The target is a DUF4440 domain-containing protein from Actinomycetota.

Target sequence: MDDVESVLLSLKEQALAATKRGDGEFYRGYVADDAVAIVPVGVFDKAGIVAAMSAPGGGFQSTSITDTRVKVLNDDTGIVTYVAEFPGRGSVFVTTVYVRRDGQWQGVLYQQTPLRAQA

Starting minibinder sequence: SLSDEEILRLLEEESKSMTAVEVATLFVIAARRYFYTLENDGESEEGKRKMEFYERAMKIALPLIEEKSGYKFDGYDNEEIAFLDLGDP

Co-folded model of the target and the binder:
Amino acid sequence: MDDVESVLLSLKEQALAATKRGDGEFYRGYVADDAVAIVPVGVFDKAGIVAAMSAPGGGFQSTSITDTRVKVLNDDTGIVTYVAEFPGRGSVFVTTVYVRRDGQWQGVLYQQTPLRAQA
Amino acid sequence: SLSDEEILRLLEEESKSMTAVEVATLFVIAARRYFYTLENDGESEEGKRKMEFYERAMKIALPLIEEKSGYKFDGYDNEEIAFLDLGDP
Repeated sequence: MDDVESVLLSLKEQALAATKRGDGEFYRGYVADDAVAIVPVGVFDKAGIVAAMSAPGGGFQSTSITDTRVKVLNDDTGIVTYVAEFPGRGSVFVTTVYVRRDGQWQGVLYQQTPLRAQA
Repeated sequence: SLSDEEILRLLEEESKSMTAVEVATLFVIAARRYFYTLENDGESEEGKRKMEFYERAMKIALPLIEEKSGYKFDGYDNEEIAFLDLGDP
């Protein structure tokens, strides 16, 4: 239980670092071949995720990551959620689902839920 | 050798034959580069030139994404548009 939570939190931290530096090669191992990212501009497969993440991401120095939670569903499945606040850009509730296959943890689903004044 | 204007024209022309996801990928790359430049080089003349270029690329791509996907991003400014970034998948 604690081992799974620690592994998934470490993976999330590694993904945040990789997106900041534009490390698309990290994402090639980090996301599963069947991975899907669902964001307002579209639904991305693994090839799209890797291509997009090969450009360095900005704005993360002032981003506030809060309310990180891990839900361990079983030994091979876990969910990490958090709120990302981008000053002047709004907030996003992030959900990432991880699965372990052949001893390797990979992301299979990433979804952003934009948080706006109730609209 | 190609000017910013020539590159943007080619981007628009080539994007017309792309899928919604392919154009969205170009949009995300431009958005990420825009905010990276803002954070790291936003006050220099070269940084400002790059930001203008990426902003123009996003403005070309976004209507094409809307047309190809059927969704509208009505009323967003550049900072709200960059909210449409992929984040840390």

All structures and binding outcomes here are computed predictions, not experimental measurements.

What does R32K do to the starting design, the initial template? The binder's R32, in helix 2, hydrogen-bonds to target T19 and to the backbones of T19 and A55, and lies against M53, A55, P56 and G57.

Prediction: The mutant is expected to be a weaker binder, so the template stays. K32 still touches target M53 and A55 but makes none of the hydrogen bonds. Lysine preserves the charge, which suggests that arginine's value lies in its guanidinium group, able to donate to several acceptors at once.

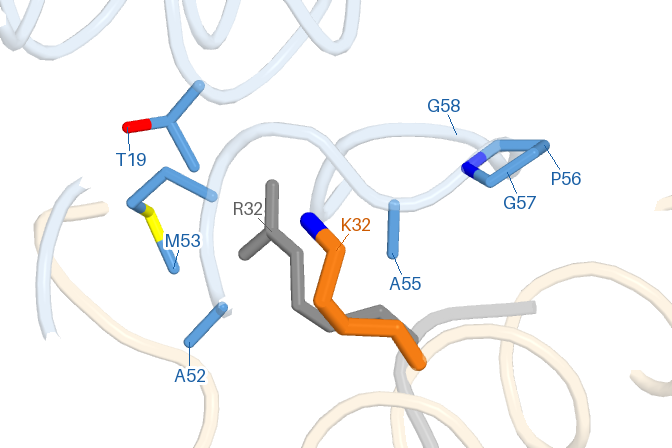
R32K near target T19, M53 and A55, with the old side chain in gray, the new one in orange and target residues in blue. Here and below, any dashes link polar atoms that lie close in one sampled model; the text goes by what most predictions agree on, which may be fewer bonds.

How does I29M fare? The binder's I29, also in helix 2, rests on target A55.

Prediction: Predicted affinity falls, and I29 is retained. Methionine still reaches target A55, but binder R32 loses a hydrogen bond to target T19 and its contact with G57. A flexible side chain may support the neighboring arginine less well than branched isoleucine does.

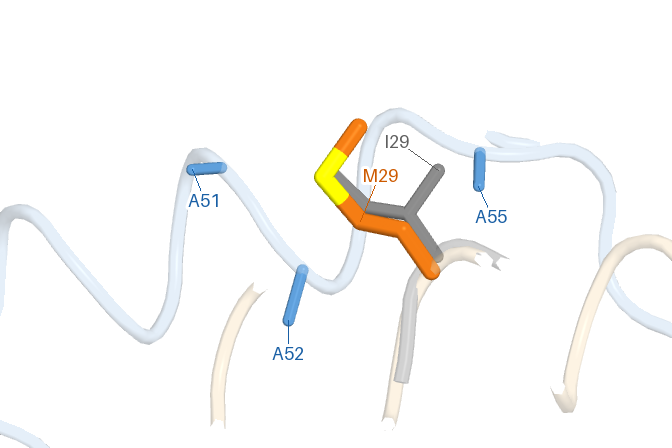
I29M beside target A51, A52 and A55.

The binder's V28, in helix 2, sits against target A52. What follows from V28E?

Prediction: A weaker binder is expected, and the mutation is dropped. E28 touches target F44 instead of A52, while binder I29 and R32 both lose packing against target A55. A longer, charged side chain probably fits poorly on this nonpolar surface, where little compensates a carboxylate for shedding water.

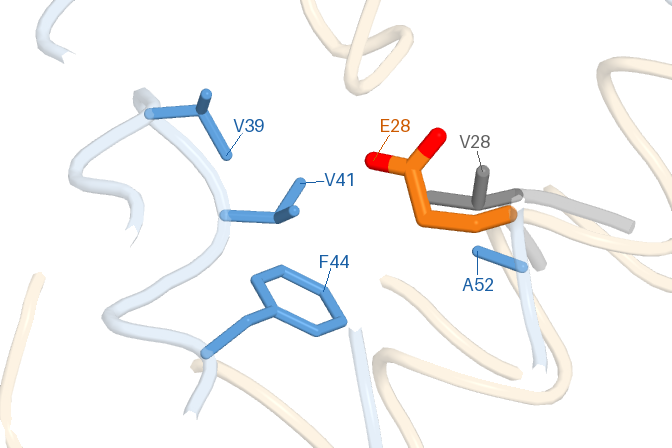
V28E with target V39, V41, F44 and A52.

What is the effect of P89F? The binder's C-terminal P89 lies among target Y27, I49, M53 and Y110.

Prediction: The mutation lowers predicted affinity and is not kept. F89 adds contacts with target Y30, V31 and A37, and its backbone hydrogen-bonds to K12 and Y30, but it leaves M53. Binder L86 loses its backbone bond to target Y110, and binder D88 comes away from target L16 and T19. Accommodating the large ring seems to displace the rest of the tail.

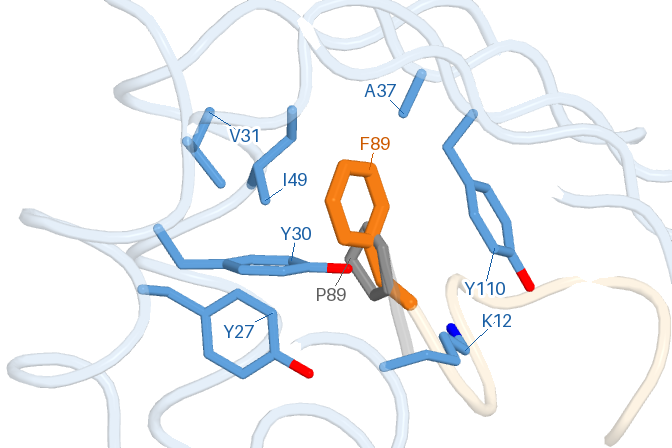
P89F among target K12, Y27, Y30, V31, A37, I49 and Y110.

In binder helix 4, L84 touches target P40. How does L84V compare with the template?

Prediction: Predicted affinity rises, and this mutant becomes the template. V84 contacts target V41 in place of P40, with no changes elsewhere. The shorter hydrophobic side chain may sit more comfortably against this target loop, although one exchanged contact is thin evidence for a cause.

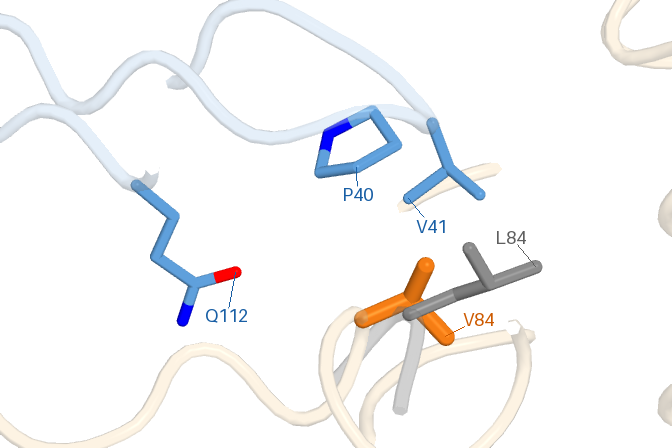
L84V near target P40, V41 and Q112.

The binder's own T19 is a loop residue with no lasting target contact. What happens with T19D?

Prediction: This mutant is expected to bind more weakly, so threonine stays. D19 makes no lasting contact either, yet binder R32 and Y36 both lose touch with target G57, and binder E39 loses a hydrogen bond to the backbone of target Q61. The effect is presumably indirect, and the contacts do not reveal how it arises.

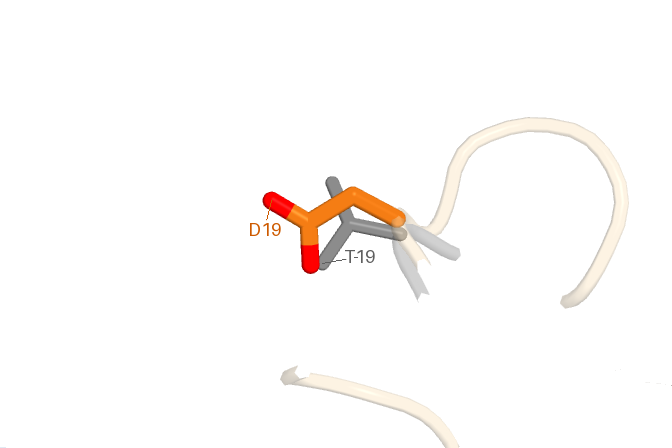
T19D on the binder, with no target residue close enough to be drawn.

What does D88P do in the binder's tail? In the template, D88 forms a salt bridge and a backbone hydrogen bond with target K12, hydrogen-bonds to Y82 and Y110, and lies against K12, A15, L16 and T19.

Prediction: Predicted affinity falls, and D88 remains. P88 touches only target L16, and binder G87 loses its backbone bond to target T19. Proline has neither a carboxylate nor a backbone NH and restricts the chain's shape, so it probably cannot sustain this polar network.

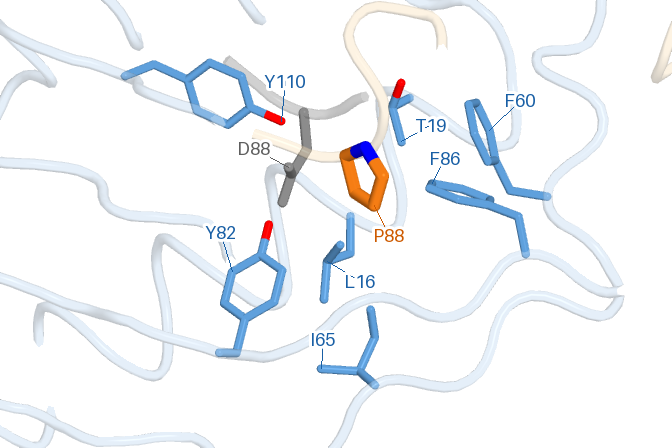
D88P with target L16, T19, F60, Y82 and Y110.

T25, in binder helix 2, only grazes target F44, G48, A51 and A52. What comes of T25I?

Prediction: The expected result is a weaker binder, and the template is unchanged. I25 settles against target G48, A51 and A52, but binder R32 loses its bond to the target A52 backbone, and binder L86 loses backbone bonds to target Y110 and Q112. Closer packing by a bulkier branched residue may nudge other parts of the interface out of position.

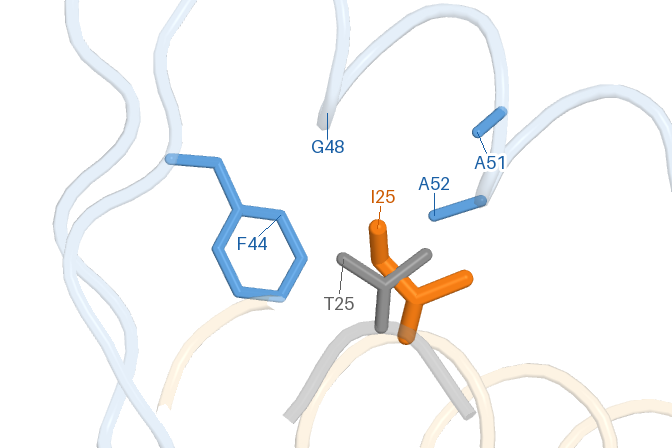
T25I facing target F44, G48, A51 and A52.

How does the design respond to D77T? The binder's D77 lies in a loop and has no persistent contact with the target.

Prediction: Predicted affinity goes down, so the mutation is left behind. T77 also stays clear of the target. Binder G75 and E80 gain contacts with target R116, while hydrogen bonds from binder R32 to target T19 and from binder L86 to target Y110 disappear. A change in loop shape or charge could be responsible, but no direct contact explains the result.

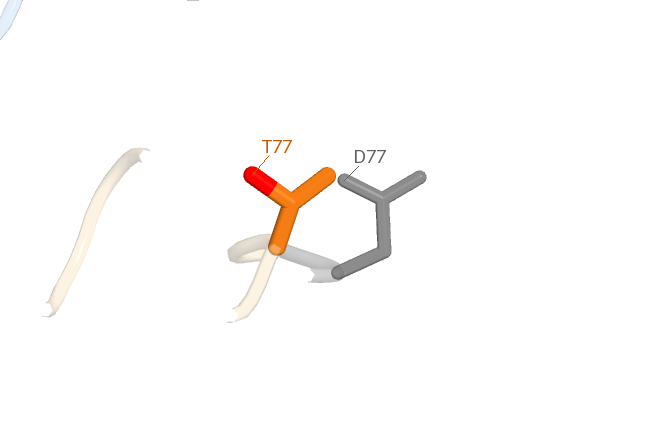
D77T on the binder, with no target residue near enough to show.

D85, in binder helix 4, hydrogen-bonds through its backbone to target Q112. What does D85L change?

Prediction: The mutant is expected to be a far stronger binder, and the template now carries L84V+D85L. L85 rests on target V41, and the binder shifts on the target. Binder V21 gains contacts with target G42, V43 and F44, while binder A24, F27 and F35 lose theirs with target F44, V41 and G58, respectively. Aspartate was bonding only through its backbone, and leucine probably suits the nonpolar V41 much better, though the new pose may also contribute.

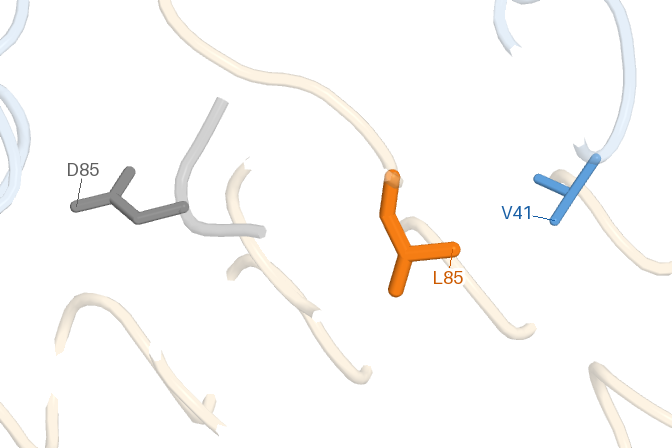
D85L beside target V41, with the old binder laid onto the new pose.

In this template, I65 of binder helix 3 also touches target V41. What is the outcome of I65V?

Prediction: Predicted affinity is about the same, and the template keeps I65. Valine maintains the contact with target V41, so isoleucine's extra carbon appears dispensable. Binder R32 loses its bonds to the backbones of target A52 and M53 without an evident cost.

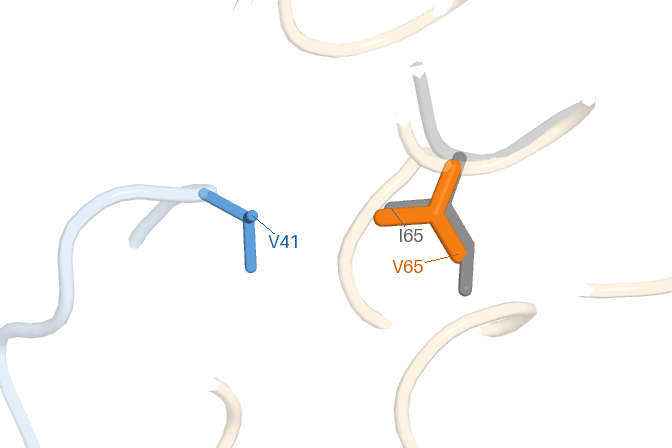
I65V next to target V41.

Does V21T alter binding? The binder's V21, in helix 2, lies along target G42, V43 and F44.

Prediction: The mutant is expected to bind about as well as the template and is not adopted. T21 keeps those contacts, adds target V41 and hydrogen-bonds to the V43 backbone. Threonine is close to valine in shape, and its new bond may only repay the cost of taking its hydroxyl out of water.

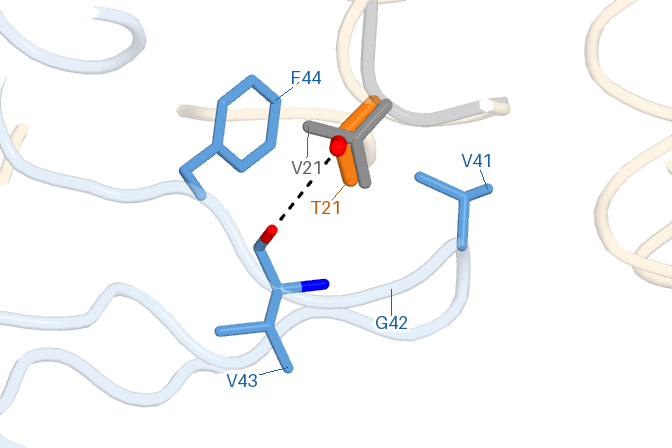
V21T along target V41, G42, V43 and F44.

The binder's terminal P89 now touches target I49, M53 and Y110, with a backbone hydrogen bond to Y27. How does P89I fare?

Prediction: Little changes in predicted affinity, and proline stays. I89 reproduces all these contacts, while neighboring binder D88 exchanges some hydrogen-bond partners. The proline ring therefore seems unnecessary. A moderate aliphatic side chain may fit better than phenylalanine, although P89F was made on an earlier template.

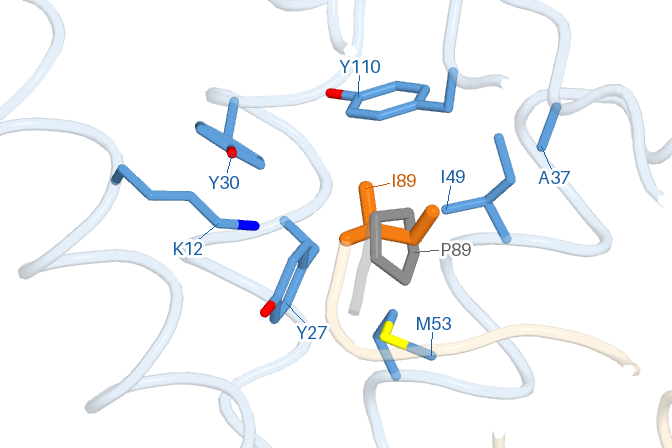
P89I among target Y27, I49, M53 and Y110.

Y36, in binder helix 2, lies against target P56 and G57. What happens when Y36F removes its hydroxyl?

Prediction: Predicted affinity holds roughly level, leaving the template as it is. F36 touches the same target residues, which suggests that the aromatic ring provides the useful contact and the hydroxyl adds little.

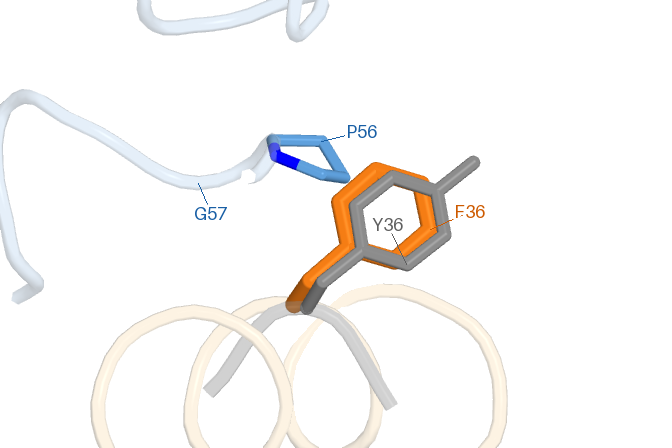
Y36F against target P56 and G57.

What does R32V do? The binder's R32 now hydrogen-bonds to target T19 and to the backbones of T19, A52, M53 and A55, and touches M53, A55 and G57.

Prediction: A far weaker binder is expected, and arginine is retained. V32 contacts target A55 and F60 but makes no hydrogen bonds. Binder I29 also loses target A55, and binder Y36 loses target P56. Together with R32K, this points to a need for arginine's reach and multiple donors, which neither charge alone nor hydrophobic contact replaces.

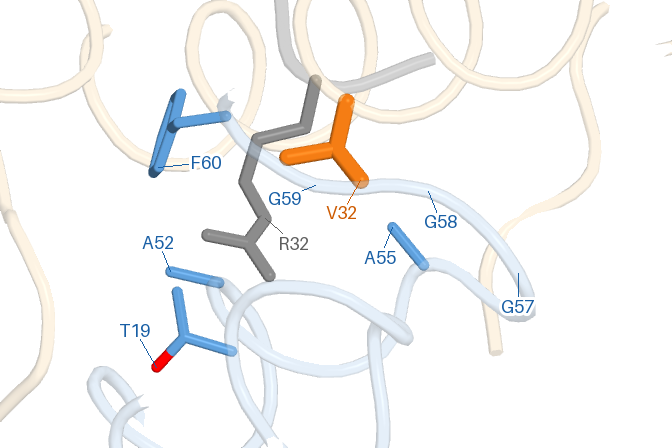
R32V near target T19, A52, A55, G57 and F60.

In the present template, binder T25 rests on target A52. What is the effect of T25Q?

Prediction: Predicted affinity is essentially unchanged, and T25 stays. Q25 only brushes target F44, G48 and A51, so close packing here appears optional. Flexible, polar glutamine may avoid the crowding suspected for isoleucine, though the two mutations were made on different templates.

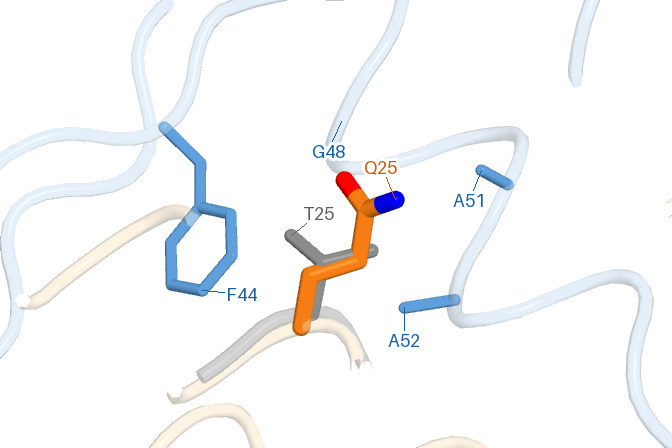
T25Q with target F44, G48, A51 and A52.

R33, in binder helix 2, makes only glancing contact with target P56. How does R33Y compare?

Prediction: The mutant is expected to be a binder of similar strength and is not carried forward. Y33 lies against target A55 and P56, with no changes elsewhere. This position is probably at the edge of the interface, where extra contact is worth little.

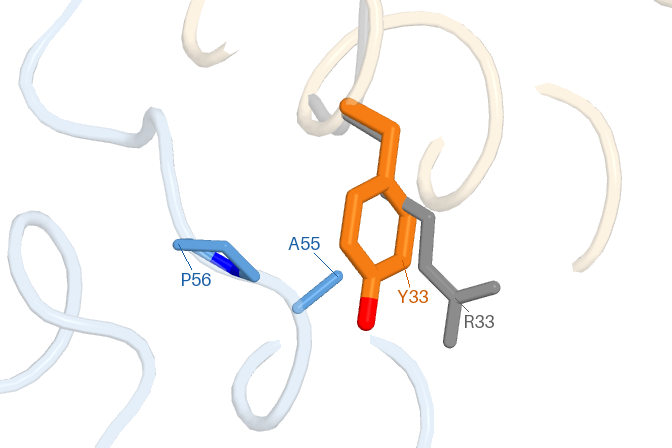
R33Y beside target A55 and P56.

The best design overall is L84V+D85L. It has a confidently modelled interface and is expected to be a far stronger binder than the starting design.

Final sequence: SLSDEEILRLLEEESKSMTAVEVATLFVIAARRYFYTLENDGESEEGKRKMEFYERAMKIALPLIEEKSGYKFDGYDNEEIAFVLLGDP

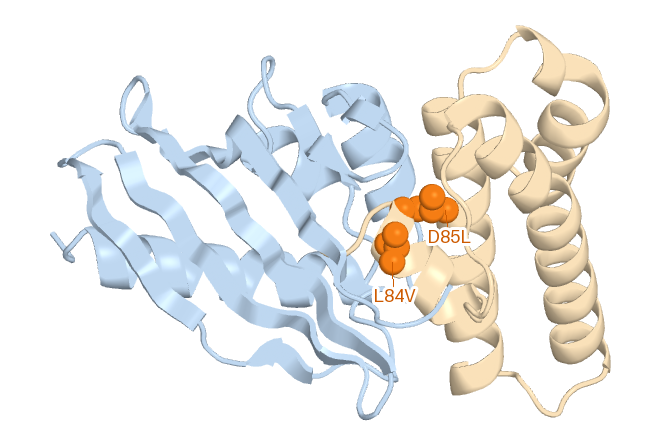
The final complex, with the target in pale blue, the binder in pale orange and the side chains of L84V+D85L as orange spheres.

Against this target, the predictions favor hydrophobic side chains around target P40 and V41: valine at binder position 84 and, above all, leucine in place of aspartate at 85. They also favor two polar anchors on the binder, R32 for target T19 and the backbone of A52, M53 and A55, and D88 near target K12 and Y110. In helix 2, branched nonpolar V28 and I29 suit the small target residues A52 and A55. The final model also places binder F83 against target F60 and F86, binder L86 against target F44, M53 and Y110, and binder E80 in salt bridges with target R89 and R116, though no mutant tests these positions.

The predictions allow the binder valine or threonine at 21, threonine or glutamine at 25, arginine or tyrosine at 33, tyrosine or phenylalanine at 36, isoleucine or valine at 65, and proline or isoleucine at 89. They disfavor lysine or valine at 32, isoleucine at 25, glutamate at 28, methionine at 29, proline at 88 and phenylalanine at 89. They also favor keeping the binder's loop residues T19 and D77, the latter paired with target R89 in the final pose. Added local contact does not by itself raise predicted affinity, especially when it disturbs the hydrogen bonds of the binder's R32 or its tail.